Substitutions in a minibinder against a Bacillales nucleotide-binding domain-containing protein

The target is a nucleotide-binding domain-containing protein from Bacillales, possibly a single domain of it.

Target sequence: MIEKSALFGRNVRQTEEFIEHKFDVDIRYHLKIDCIVKQDGFRNKFLRNILRDKLPLKANKSLEFFITENEFETLSKDDEDNLYYEVYWKVLNRGEEAIRRDCIRGQIVRDKGTHKKFESTNFKGEHYVECYIVYKNVCVAKDRIKVPISTIN

Starting binder sequence: NKELIAFLKKLLAKGKKNPEKSADYLSEVISNPAGMKAFRKYYKEIKDMAFDEMIEYLIKEAEAQ

Predicted structure:
Amino acid sequence: MIEKSALFGRNVRQTEEFIEHKFDVDIRYHLKIDCIVKQDGFRNKFLRNILRDKLPLKANKSLEFFITENEFETLSKDDEDNLYYEVYWKVLNRGEEAIRRDCIRGQIVRDKGTHKKFESTNFKGEHYVECYIVYKNVCVAKDRIKVPISTIN
Amino acid sequence: NKELIAFLKKLLAKGKKNPEKSADYLSEVISNPAGMKAFRKYYKEIKDMAFDEMIEYLIKEAEAQ
Repeated sequence: MIEKSALFGRNVRQTEEFIEHKFDVDIRYHLKIDCIVKQDGFRNKFLRNILRDKLPLKANKSLEFFITENEFETLSKDDEDNLYYEVYWKVLNRGEEAIRRDCIRGQIVRDKGTHKKFESTNFKGEHYVECYIVYKNVCVAKDRIKVPISTIN
Repeated sequence: NKELIAFLKKLLAKGKKNPEKSADYLSEVISNPAGMKAFRKYYKEIKDMAFDEMIEYLIKEAEAQ
């Protein structure tokens, strides 16, 4: 009789992953991400501007994360390996709501080829999104952005 | 480079007519390969601009090439 580990995985499961456990790490290159936030229509609001200006980020908004600077890509000249580097994303949800909803996440997931990550702000918490550049199984660049979500509409 | 300019001019007109959709139009820029390339090249200059100013800047730079 085989017991399913899913029965024991409820609070253990979406265990946060760490890039240094999956790849060798040698950060040598600059990487920068930002996010388009659909919050106020015509207002030109990137997430980094919202954070700089200490504006609230409310729940139930659409977020589009993207790479603004990728030094490794601009310095890579190896035509034979034009598709050689990979992009990975990590979304970590934090706070009582993330725990209650069993939605902490934190897995490091390979990019689908778009170099973008779509998310929604669904609940309050101090969340993070990280992006990694992996070349020949070495993480050579990373960047993190905070996603602080309030419940006040 | 005329295709990029035409694309950006169309988005500029859309943004002026429907300013509440500017974030969607910005998403269209970064989803277009030539648009994303131009956007990243000038990101530091345009990141604090309003949508219309941003697109006008990108058009001007594309016309100069």

All structures and outcomes described here are predicted by computation, and none has been measured experimentally.

Step 1. Y to S at position 43 of the binder is predicted to be tolerated, with no clear gain or loss. The tyrosine, in helix 3, hydrogen-bonds to target D34 and rests against target T68, whereas serine only grazes target E69. The ring's contacts therefore seem dispensable in this setting. The starting design remains the reference, meaning the best design so far, on which each step is built and against which it is judged.

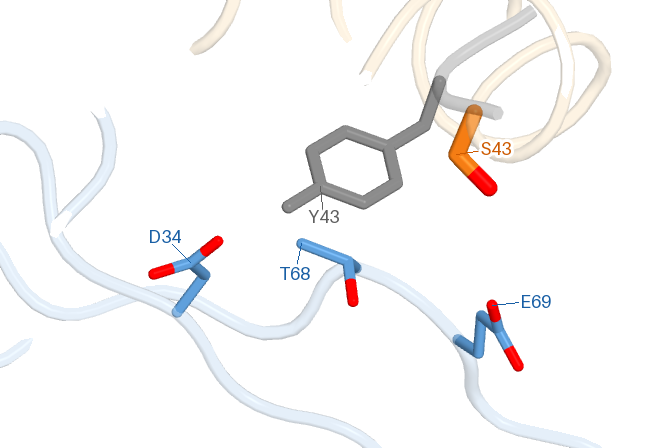
Y to S at position 43 near target D34, T68 and E69, with the old side chain gray, the new one orange and target residues blue. Dashes in these pictures mark polar contacts in a single prediction; the text goes by what most predictions agree on, which may be fewer bonds.

Step 2. L to V at position 26 scores above the reference. In helix 2, both side chains lie against target I36 and F46, and elsewhere binder M36 loses its contact with target F66. The shorter, branched valine may fit this hydrophobic patch more comfortably, although no added contact accounts for the gain. V26 is carried forward in the new reference.

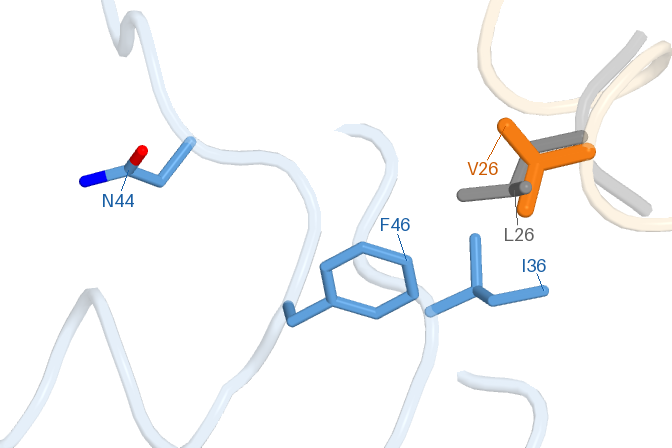
L to V at position 26, with target I36, N44 and F46.

Step 3. R to S at position 40 and Y to G at position 43 are together predicted to be severely damaging. Binder R40 had hydrogen-bonded to the backbone of target I67, touched target T68 and formed a salt bridge with target E73. Without it and the tyrosine, the binder cannot be placed reliably. Stripping both side chains may remove too much surface, and glycine may loosen helix 3, but the effects cannot be separated.

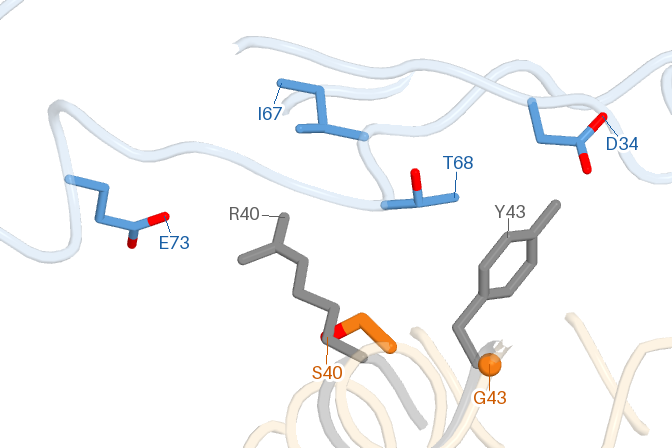
R to S at position 40 and Y to G at position 43, overlaid on the earlier design's pose, with target D34, I67, T68 and E73.

Step 4. K to Y at position 47 is expected to hurt. The lysine, in helix 3, makes a backbone hydrogen bond to target N49 and lies near the similarly charged target R52. Tyrosine keeps the bond, removes the charge and leans on target F46 and N49, while binder S22 and A23 gain contacts with target N44. These apparently favorable changes do not explain the decline.

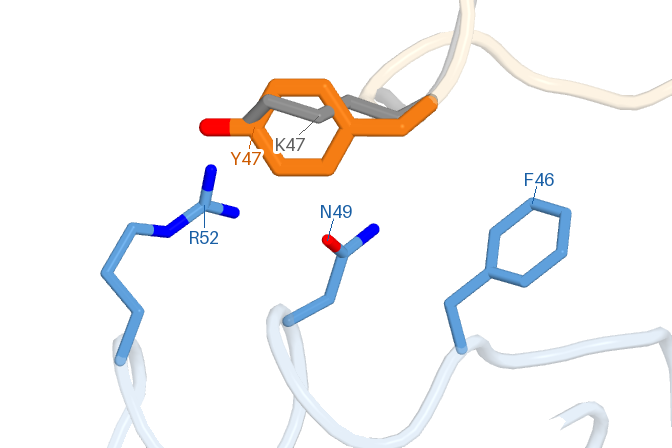
K to Y at position 47, with target F46, N49 and R52.

Step 5. With S to T at position 27, the modelled interface deteriorates sharply. The serine in helix 2 hydrogen-bonds to target E64, but threonine only skims target I36, K38 and E64. The bond from binder S31 to target K116 also disappears. Since threonine retains a hydroxyl, its extra methyl group probably disturbs a closely fitted polar site.

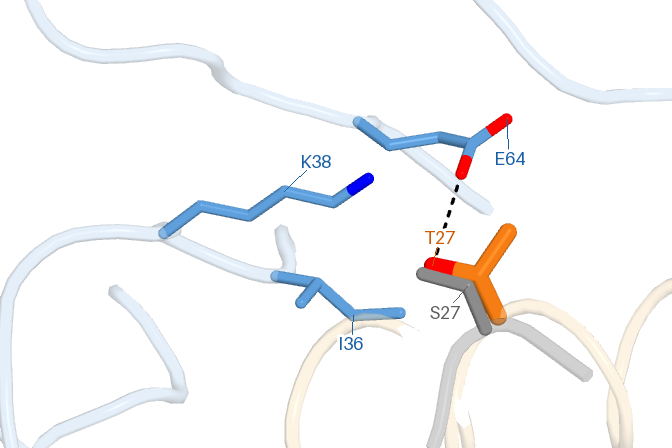
S to T at position 27, beside target I36, K38 and E64.

Step 6. E to K at position 56 scores about level with the reference and is not adopted. Neither side chain makes a lasting contact with the target from this site in helix 4, which probably explains why reversing the charge matters so little.

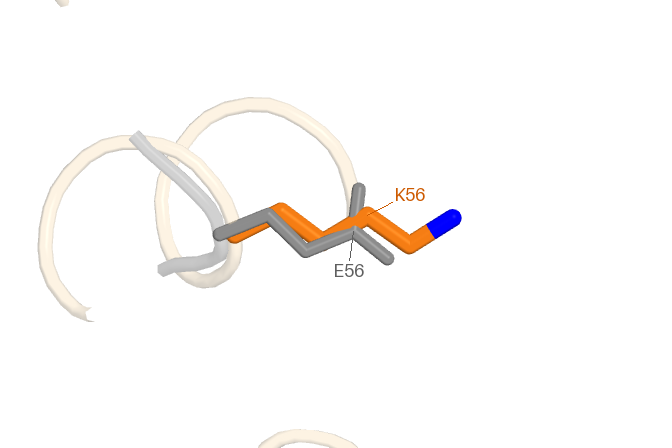
E to K at position 56, with no target residue near enough to be drawn.

Step 7. K to E at position 16, combined with K to Y at position 47, scores below the reference. Position 16, in helix 1, has no persistent target contact before or after. Binder Y47 repeats its contacts from step 4 and adds a hydrogen bond to target R52, and binder K44 gains a salt bridge with target E69. The tyrosine is the likelier cause, given its result alone, but the contacts again offer no reason.

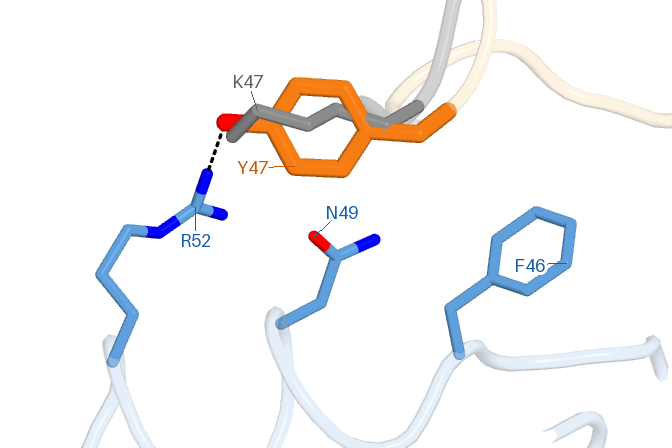
K to Y at position 47, shown among target F46, N49 and R52.

Step 8. With R to L at position 40 and K to H at position 44, the modelled interface improves. Leucine stays against target T68 but gives up arginine's bonds to target I67 and E73. One turn along helix 3, histidine hydrogen-bonds to target E69, which lysine scarcely reached. Binder S22 also gains a bond to the backbone of target N44. The arginine's salt bridge thus appears replaceable, though neither substitution can be credited alone. Both enter the reference, alongside V26.

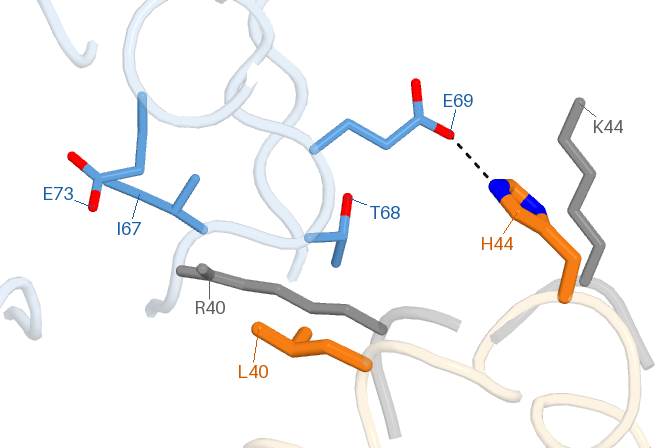
R to L at position 40 and K to H at position 44, with target I67, T68, E69 and E73.

Step 9. L to M at position 40, together with M to K at position 54, is expected to hurt badly. Position 40 still meets target T68, and position 54, in helix 4, still meets target F46. Binder Y43 and H44 even gain packing against target F46 and E69, respectively, and binder K47 no longer lies close to target R52. The cost may come from placing a charged lysine against a hydrophobic ring, but this step does not isolate it.

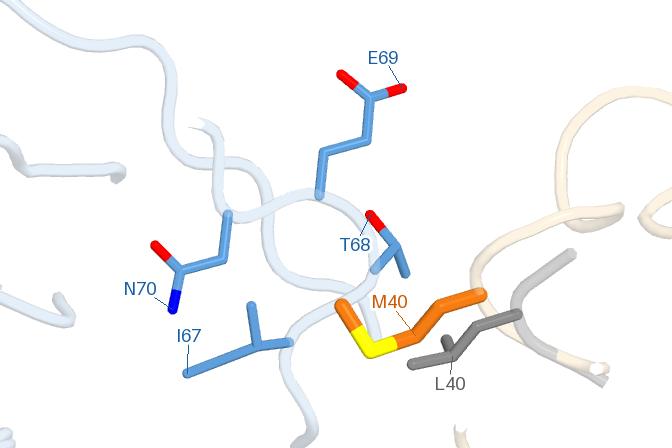
L to M at position 40, with target I67, T68, E69 and N70.

Step 10. S to D at position 27 scores far below the reference, in which the serine hydrogen-bonds to both target K38 and E64. Aspartate forms a salt bridge with the former but brings its negative charge close to the latter. Binder V26 also parts from target N44, and binder M54 from target F46. Repulsion plausibly outweighs the new ion pair, and with step 5 this suggests a site suited to a side chain both small and neutral.

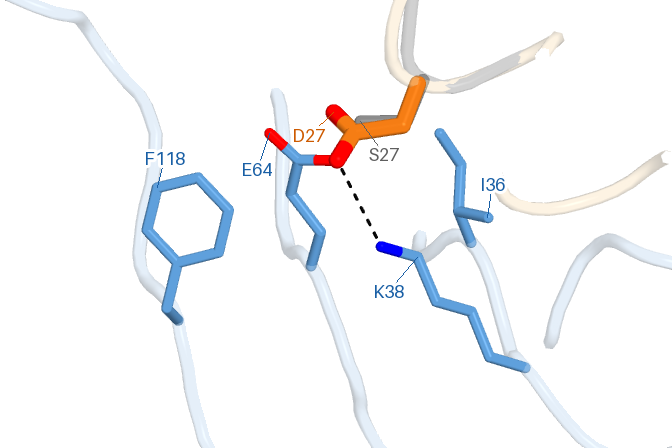
S to D at position 27, with target I36, K38, E64 and F118.

Step 11. M to Y at position 54 is predicted to be highly damaging. Methionine lies against target F46, whereas tyrosine holds no stable target contact. A rigid ring may be unable to occupy the space that the flexible methionine fills. Read with step 9, this suggests that both shape and nonpolar character matter here.

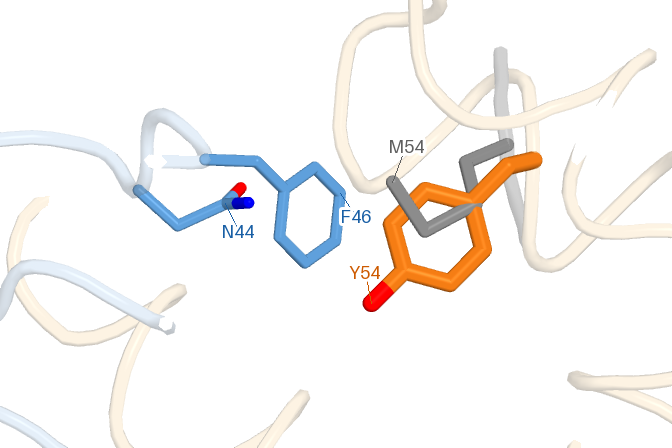
M to Y at position 54, near target N44 and F46.

Step 12. On changing K to P at position 47, the modelled interface deteriorates. The backbone bond to target N49 survives and the charge near target R52 goes, but so does the packing that lysine now makes against target F46. Binder S22 and V26 also lose contacts with target N44. Proline may distort helix 3, and, as with tyrosine, removing the apparent repulsion brings no net benefit.

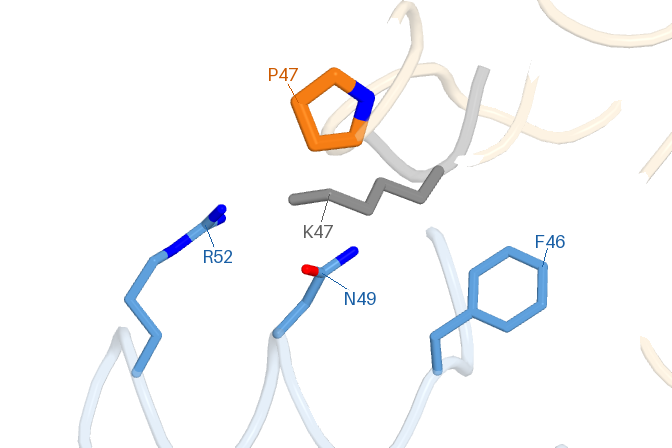
K to P at position 47, with target F46, N49 and R52.

Step 13. Y to H at position 43 is expected to hurt. Histidine still touches target T68 but loses the hydrogen bond and packing with target D34, and binder M54 separates from target F46. Losing the bond is unlikely to be the whole explanation, because serine also lacked it in step 1 and was tolerated. Histidine itself may fit poorly, or the substitutions adopted since may have made the tyrosine more important.

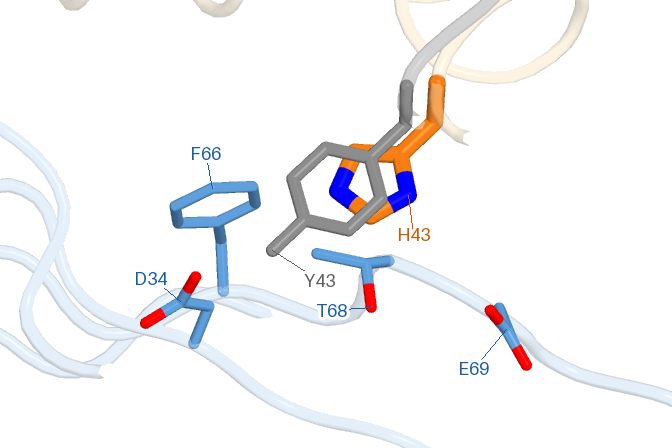
Y to H at position 43, with target D34, F66, T68 and E69.

Step 14. F to I at position 51 scores far below the reference. This helix 4 residue hardly meets the target, brushing target N44 as phenylalanine and target K45 as isoleucine. The losses occur elsewhere, as binder S22 and V26 leave target N44 and binder M54 leaves target F46. The phenylalanine may therefore act indirectly, by holding other binder residues in place.

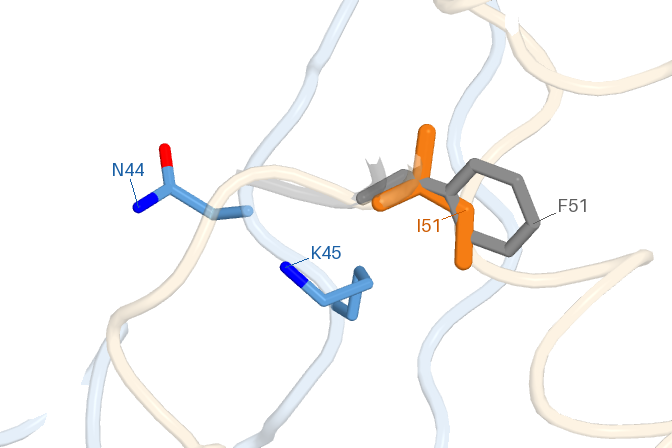
F to I at position 51, near target N44 and K45.

Step 15. F to W at position 39 is predicted to be severely damaging. The phenylalanine reaches from helix 3 to two aromatic rings, target F46 and F66. With tryptophan, no dependable arrangement of the complex emerges, so its contacts are unknown. The larger ring system probably does not match the space available.

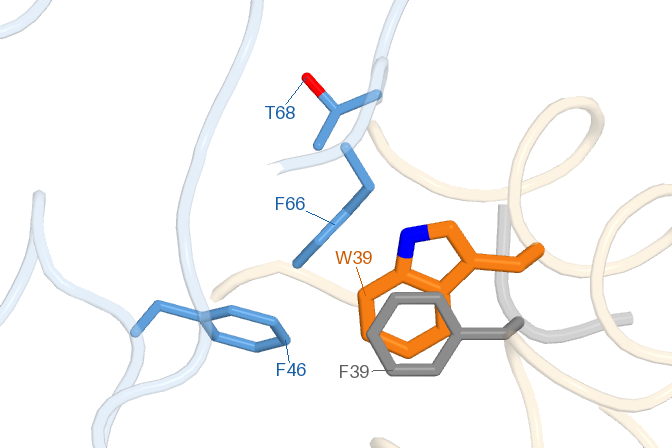
F to W at position 39, with target F46, F66 and T68.

Step 16. F to L at position 51 scores below the reference, though less steeply than isoleucine. Leucine likewise only brushes target K45, and the same contacts with target N44 and F46 vanish. This time, binder V26 and the backbone of binder M49 engage target K45, and binder M36 regains target F66. These gains may partly offset the loss of the ring's presumed support.

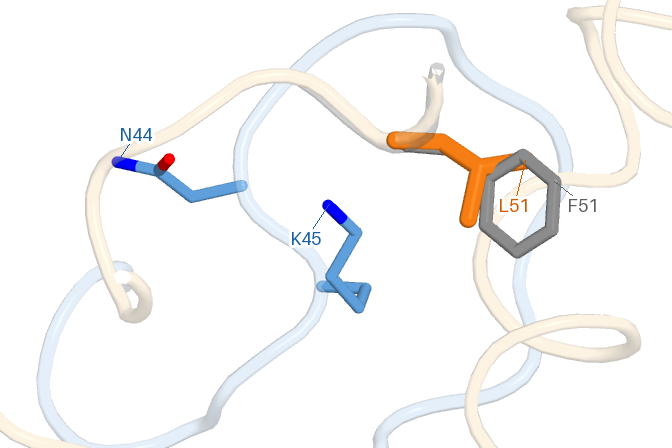
F to L at position 51, near target N44 and K45.

Step 17. With E to R at position 20 and F to I at position 39, the modelled interface deteriorates drastically. In the reference, binder E20 rests on target G41 from a loop, and binder F39 spans target F46 and F66. The variant has no trustworthy placement on the target. Step 15 makes the loss of phenylalanine a reasonable suspect, but the arginine may also contribute.

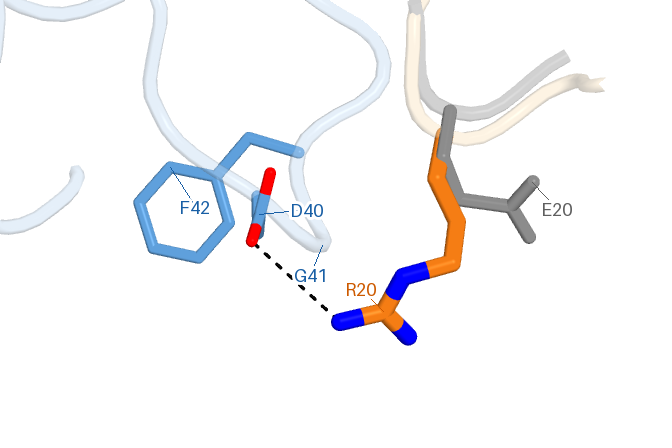
E to R at position 20, with target D40, G41 and F42.

Step 18. E to L at position 20 is predicted to be advantageous. Leucine preserves the contact with target G41 and extends it to target F42. A nonpolar side chain probably suits the glycine and aromatic ring of this target loop better than a carboxylate does. L20 is kept.

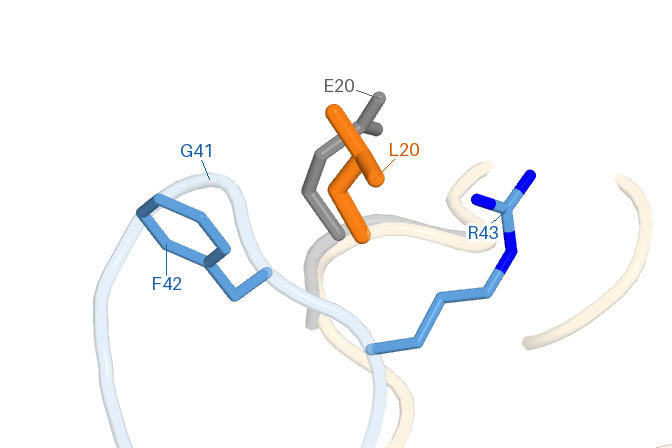
E to L at position 20, with target G41, F42 and R43.

The best design overall is that of step 18, which scores far above the starting design and has a confidently predicted interface. It carries E to L at position 20, L to V at position 26, R to L at position 40 and K to H at position 44.

Final binder sequence: NKELIAFLKKLLAKGKKNPLKSADYVSEVISNPAGMKAFLKYYHEIKDMAFDEMIEYLIKEAEAQ

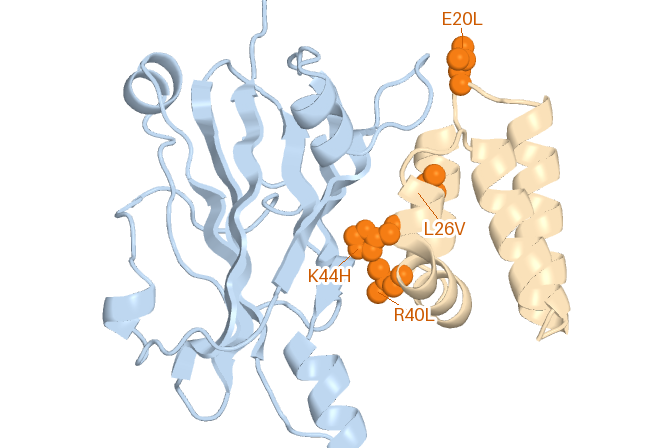
The whole final complex, with the target pale blue, the binder pale orange and the side chains that differ from the start as orange spheres.

The predictions favor a binder that covers target I36, F46 and F66 with closely fitted nonpolar side chains. Valine is preferred to leucine at position 26, and phenylalanine at 39 and methionine at 54 are best retained. Binder I30 and M36 complete this patch but are untested. At the edges, the predictions favor leucine at 20 against target G41 and F42, and the pairing of leucine at 40 with histidine at 44 against target T68 and E69.

Among the polar positions, a small neutral serine is favored at 27, where it bonds to target K38 and E64. Lysine at 47 is preferred to tyrosine or proline despite lying near target R52, which forms a salt bridge with binder D48. Tyrosine at 43, bonded to target D34, is preferred to histidine, although serine is tolerated in the starting design. Phenylalanine at 51 is favored even with little direct contact.

The changes to avoid, on these predictions, are added bulk or negative charge at 27, tryptophan at 39, tyrosine and probably lysine at 54, branched aliphatic residues at 51, and truncation of 40 and 43 together. Extra contacts alone are not a dependable guide, since several variants gain them and still score below the reference.